The starting design is a 63-residue minibinder that lays two helices against a HEPN domain-containing protein from Mesorhizobium.

Target sequence: MKSEPPSLSEYDGMLGGARKNLTDAQKGLDPDSQFTLLYGAAHRLALAALRREGYRSDNRTSVFQALVHTVGTDKADIQIFLKAHNERNLSEYEGHTDIDAKLLANLIECTTRLEVSVGKLEPPEDDE

Starting design: SRALRLFFTLVEQFIISVIFQINEYKNSEEKDEKALKRLIFFLKNRIKDNLEDFKDLIEEIKQ

Predicted complex (target, then binder):
């Protein structure tokens, strides 16, 4: 996790991309496609909040864990994001895994709450 | 410092997530070899991910 000055254009791009993923996830997709979009949205939102604090990490585990500090996200929600990250890693390791319906439902709720919370944050100042 | 606060947050969340994963395994009805291999896979990935970020934050704190 490295110190890196924030960027307003990067921040706006991450929020825009995450919001688009959330909208697309509501278009009657199959569970696997829906999970991919929701997980991607959650990661972008969490990374945007970390970048707003002036840090970057390639480790998605750490990006989600930092939400306690960067957003004040509830610990129960963070466990859902970490469980989704585990499921994504397992899918890659085993080649295919059915997405648990309860996890998907929880991920929808947690990612929606995260978007609302991140949307309330003061955007970072442009650091040229 | 900002880096110190973030480091403590990540360490705390690492401990919580490890305890949660162990408890999910202990409370599962299926404790076969496959379930244990999945637990080990999850723990190894968690250790690998957090360890790199711990190192980076420790280096910043030392400055």
């Amino acid at each position: 996790m490295k110190s890196e000055p924030p960027s307003l254009s990067e921040y706006d791009g991450m929020l825009g991309g995450a919001r688009k993923n959330l909208t697309d996830a509501q278009k009657g997709l199959d569970p696997d496609s829906q999970f991919t979009l929701l997980y991607g949205a959650a990661h972008r939102l969490a990374l945007a909040a970390l970048r707003r604090e002036g840090y970057r990490s390639d480790n998605r585990t750490s990006v989600f864990q930092a939400l306690v500090h960067t957003v004040g996200t509830d610990k129960a929600d963070i466990q859902i994001f970490l469980k989704a990250h585990n499921e994504r890693n397992l899918s890659e390791y085993e080649g295919h895994t059915d997405i648990d319906a309860k996890l998907l439902a929880n991920l929808i709720e947690c990612t929606t709450r995260l978007e609302v919370s991140v949307g309330k944050l003061e955007p970072p100042e442009d650091d040229e | 410092s900002r880096a110190l606060r973030l480091f403590f947050t990540l360490v705390e969340q690492f401990i919580i997530s490890v305890i949660f994963q162990i408890n999910e395994y202990k409370n599962s009805e299926e404790k076969d070899e496959k379930a244990l291999k999945r637990l080990i896979f999850f723990l190894k990935n968690r250790i690998k991910d957090n360890l790199e970020d711990f190192k980076d934050l420790i280096e910043e704190i030392k400055q």

Helix 1 runs from target Y55 past Q65 to K75. Helix 2 returns from target L90 and Y93, across a polar patch around N59, T61 and S62, to the target's N-terminus. All structures and outcomes here come from computation, not from laboratory measurement. Each trial mutates the baseline, meaning the best design so far, and its mutations are kept only if it ranks higher.

Q: What does T9->Q + F14->E do to the starting design?

A: It ranks far lower. Both new helix 1 side chains gain hydrogen bonds, Q9 to target H69 and E14 to target Q65. Farther away, however, binder Q21 loses its hydrogen bond to target N86, and binder R38 its salt bridge to target E94. The local gains may come at the price of a poorer overall fit.

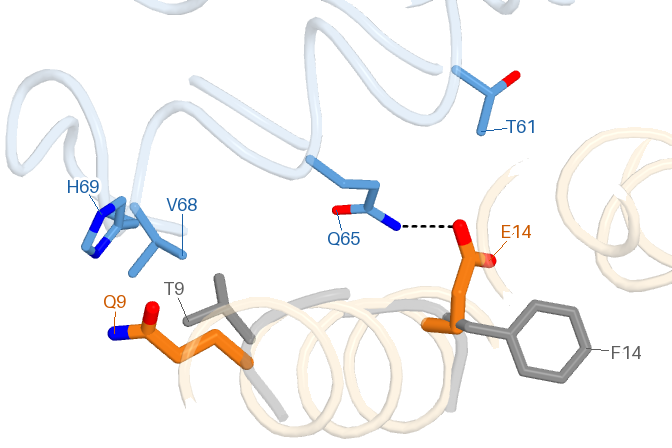
T9->Q + F14->E near target Q65 and H69, with old side chains in gray, new ones in orange and target residues in blue. The close-ups each come from a single predicted structure, whose polar contacts are dashed; the description keeps to bonds found in a majority of the models.

Q: How does L6->S + F20->Y fare?

A: The design is far less likely to bind, by the model, and cannot be placed reliably on the target. In the baseline, binder L6 rests against target M1 and Y55, while F20 only grazes target Q79. Losing leucine's hydrophobic surface is a plausible cause, though the mutations are not tested separately.

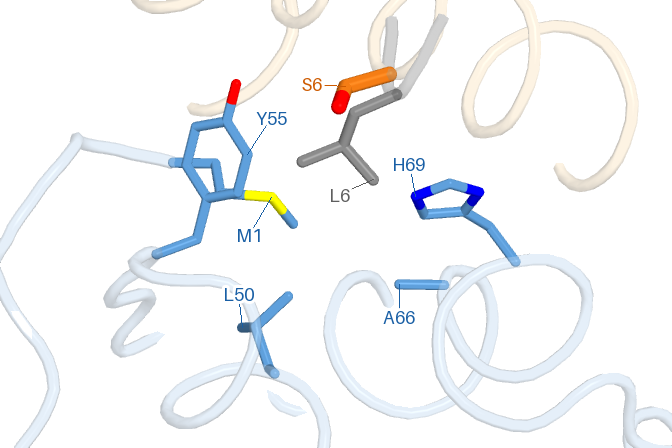
L6->S beside target M1, Y55 and H69.

Q: What comes of Q13->M + F42->N?

A: The pair ranks higher and becomes the baseline. Binder M13 keeps glutamine's contacts with target Q65 and V68 and extends to K75 and I78, suggesting that a flexible, nonpolar chain suits this patch. On helix 2, N42 stays against target N86 but gives up phenylalanine's contact with target L90. Either mutation could supply the gain.

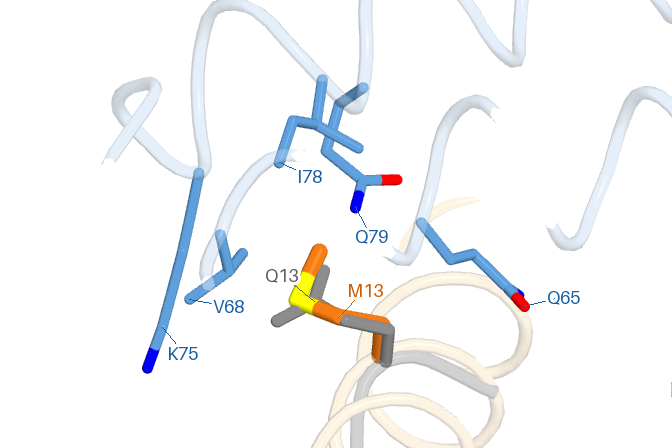
Q13->M among target Q65, V68, K75 and I78.

Q: Where does A3->K + N42->Y rank?

A: Far lower than the baseline. Binder K3 settles against target Y55, while Y42 reaches target L90 and hydrogen-bonds to E87. Meanwhile, binder E60 leaves target Y55 for target S3. That rearrangement, or the return of a bulky ring at position 42, may outweigh the added contacts.

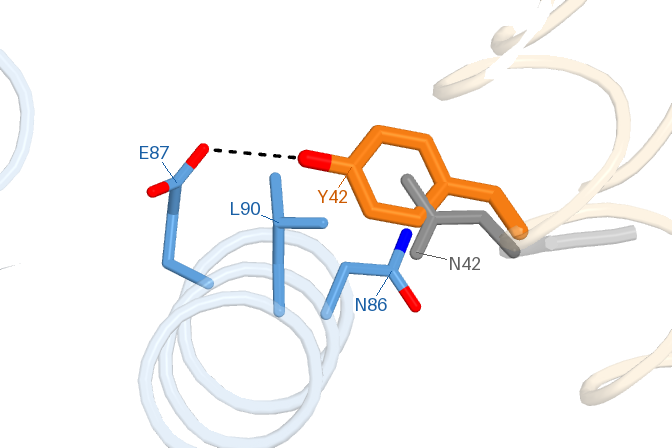
N42->Y beside target N86, E87 and L90.

Q: What is the effect of R5->Q + E12->Y?

A: It is predicted to be neutral, so the baseline stands. Binder position 5 only brushes target H69 with either side chain. Y12 replaces the salt bridge to target K75 with packing against the same lysine, which suggests that this charge pair is replaceable.

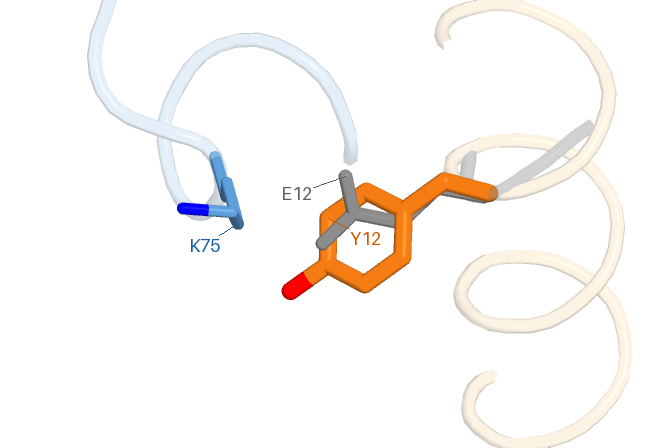
E12->Y next to target K75.

Q: What happens with F14->S + F20->L?

A: The result is expected to be a weaker binder. S14 gains a hydrogen bond to target Q65, and L20 keeps the contact with target Q79. But binder L10 loses target M1 and A66, and I16 shifts from target K75 to Q79. Removing both aromatic rings may alter how helix 1 sits.

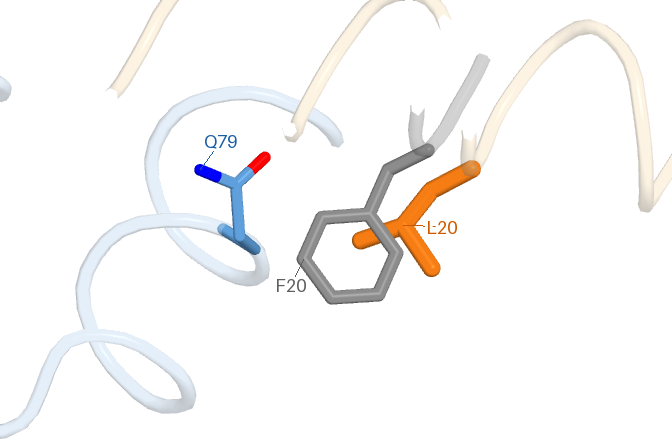
F20->L next to target Q79.

Q: How does R2->F + N42->L compare with the baseline?

A: It ranks lower. Binder F2 lies against target E53 and Y55, but its ring cannot donate arginine's hydrogen bond to the E53 backbone. L42 adds contact with target L90, while binder L6 slips off target Y55. The lost bond may matter, as may a more hydrophobic residue beside the polar target N86.

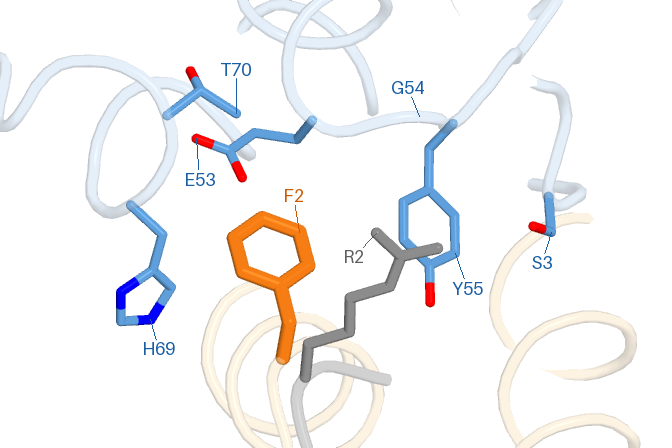
R2->F near target E53, G54 and Y55.

Q: What about N42->F + D49->T?

A: This is predicted to be strongly deleterious. Binder F42 regains its original contact with target L90. T49 still meets target N59 but loses aspartate's packing and hydrogen bond with target T61. A looser hold on the polar patch is a reasonable explanation, although the restored phenylalanine may share the blame.

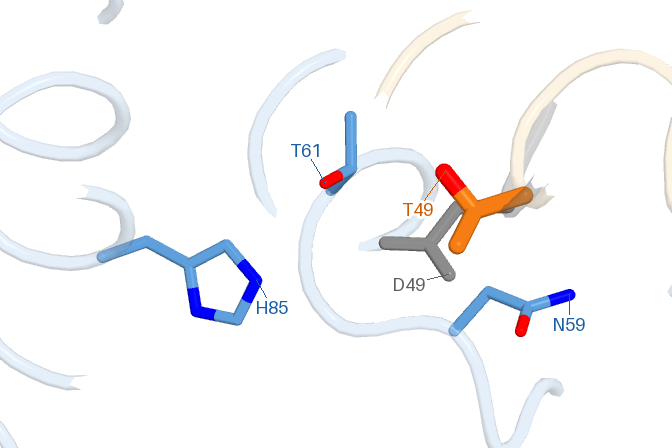
D49->T near target N59, T61 and H85.

Q: What follows from F20->I + R46->E?

A: The design is expected to be a stronger binder, and both mutations are carried forward. Binder I20 keeps the contact with target Q79, which I16 now joins. E46 touches target T61 and hydrogen-bonds to N86 as arginine did, but no longer reaches L82. These contacts do not readily explain the gain.

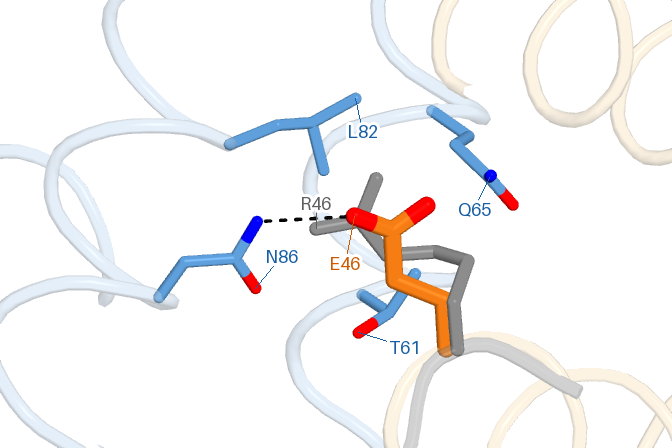
R46->E among target T61, Q65, L82 and N86.

Q: How does the design respond to R2->N + F41->R?

A: It becomes less likely to bind, by the model. The shorter N2 stays against target Y55 but loses the bond to the target E53 backbone. Binder F41 lay against target N89, L90 and Y93, whereas R41 finds no lasting contact, and binder R38 loses its salt bridge too. Both ends of the interface appear to loosen.

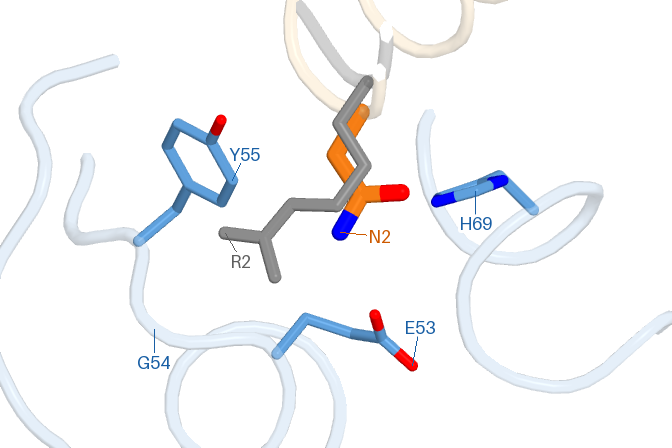
R2->N near target E53, G54 and Y55.

Q: What does E52->H + D56->V bring?

A: The pair is predicted to be deleterious. Binder H52 loses glutamate's hydrogen bond to target N59. V56 still touches target M1 and K2, but its side chain cannot bond to the M1 backbone as aspartate's did. This end of helix 2 seems to prefer acidic hydrogen-bond acceptors.

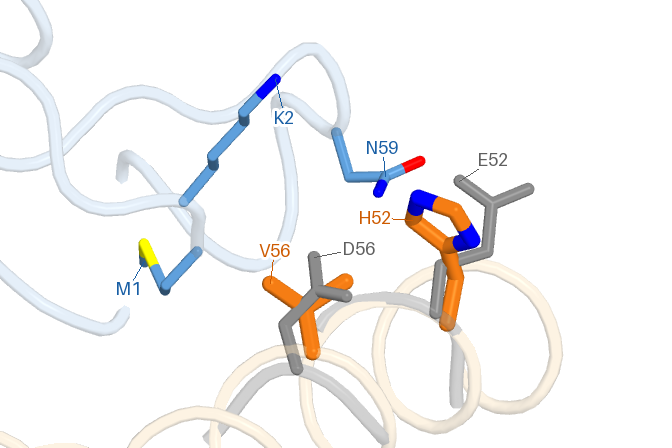
E52->H + D56->V beside target M1, K2 and N59.

Q: How does M13->L + N50->S turn out?

A: It ranks far lower. The branched L13 keeps target Q65, V68 and K75 but misses I78, which methionine reached. On helix 2, S50 loses asparagine's hydrogen bonds to target S62 and Q65. Both replacements may be too short for the middle of the interface, though their shares cannot be separated.

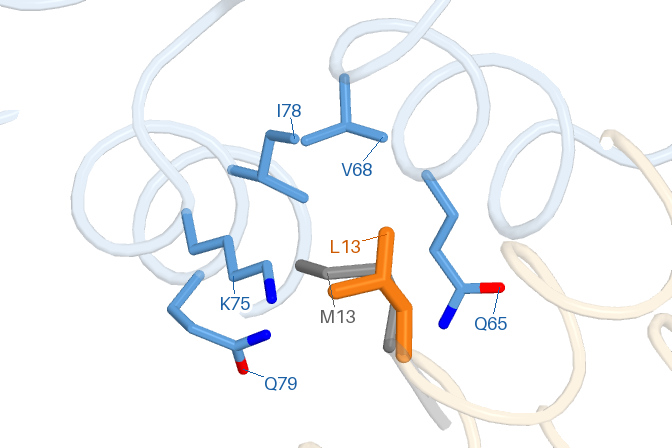
M13->L among target Q65, V68, K75 and I78.

Q: What results from T9->A + D49->E?

A: The pair is predicted to be beneficial and joins the baseline. Binder position 9 makes little contact before or after. E49, one methylene longer than aspartate, keeps target N59 and T61 while adding hydrogen bonds to target H85 and the backbone of R60 and T61. The longer reach is the likelier cause, but alanine may also help by favoring a helix.

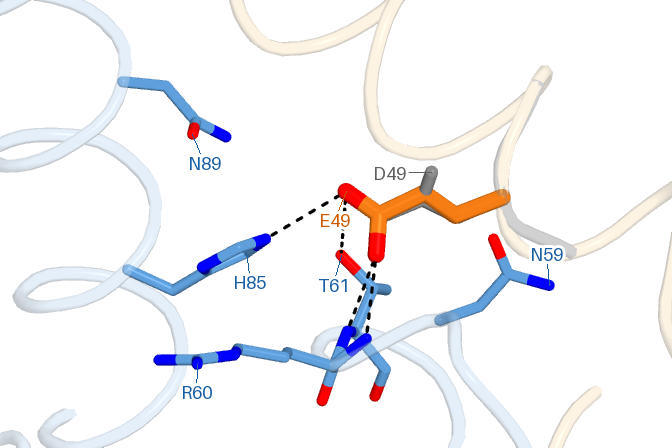
D49->E among target N59, R60, T61 and H85.

Q: Where does R2->K + R5->K leave the design?

A: It ranks about the same, and the arginines stay. Binder K2 trades the hydrogen bond to the target E53 backbone for a salt bridge with that residue, and still touches target Y55. K5 rests on target H69 as arginine did. Either long, positive side chain appears to serve.

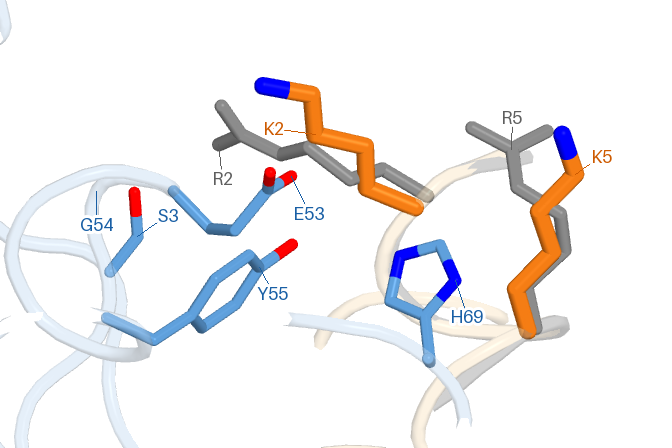
R2->K + R5->K near target E53, Y55 and H69.

Q: What is predicted for F14->L + E46->A?

A: A neutral effect, leaving the baseline unchanged. Binder position 14 only skims target Q65 either way. A46 loses the hydrogen bond to target N86 and most contact with T61, while binder M13 gains a backbone hydrogen bond with target Q79. Glutamate thus seems dispensable, hinting that the earlier gain came from removing R46 or introducing I20.

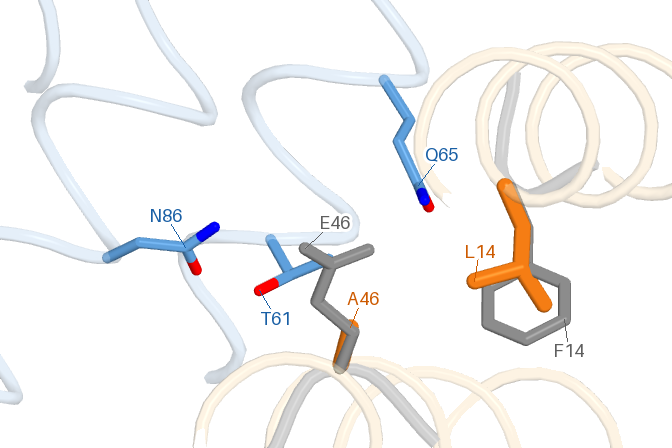
F14->L + E46->A near target T61, Q65 and N86.

Q: How does L10->P + R38->M fare?

A: The design is expected to be a much weaker binder. L10 lay against target S62, Q65 and A66, whereas P10 hardly reaches Q65, and binder R2 and A3 lose their contacts around target E53 and Y55. Proline lacks a backbone NH and probably distorts helix 1. M38 keeps target L90 but loses the salt bridge to E94, which may add to the cost.

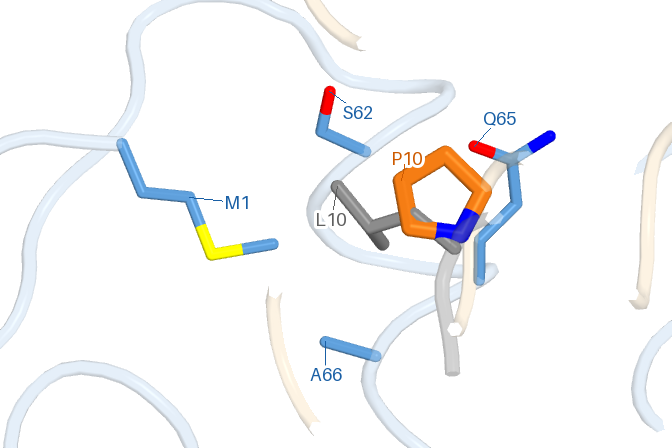
L10->P beside target M1, S62, Q65 and A66.

The best design overall carries T9->A + Q13->M + F20->I + F42->N + R46->E + D49->E. It ranks far higher than the start, and its interface is predicted with confidence.

Final design: SRALRLFFALVEMFIISVIIQINEYKNSEEKDEKALKRLIFNLKNEIKENLEDFKDLIEEIKQ

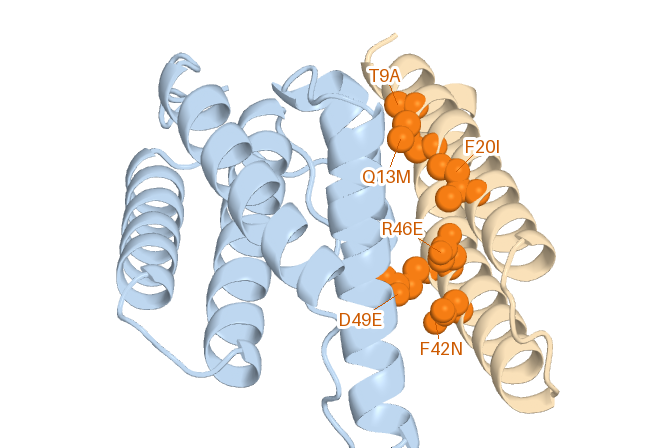
The final complex, with the target in pale blue, the binder in pale orange and side chains that differ from the start as orange spheres.

Because mutations came in pairs, the preferences of single positions are inferences. On helix 1, the predictions favor hydrophobic side chains: L6 against target M1 and Y55, L10 against target Q65 and A66, M13 reaching target V68 and I78, and I20 against target Q79. A long, positive residue at binder position 2 suits target E53.

On helix 2, they favor polar side chains with enough reach: E49 for target T61 and H85, N50 for target S62 and Q65, and acids at 52 and 56 for target N59 and M1. Binder D53 shares this network but is untested. At the other end, they favor an aromatic F41 against target L90 and Y93, R38 paired with target E94, and a small, polar N42. Binder positions 5, 12 and 46 appear more tolerant.

The predictions argue against proline within helix 1, serine at binder position 6, bulky hydrophobic or aromatic residues at 42, and shortened side chains at 49 or 50. They also caution against adding a hydrogen bond where established contacts are lost in exchange.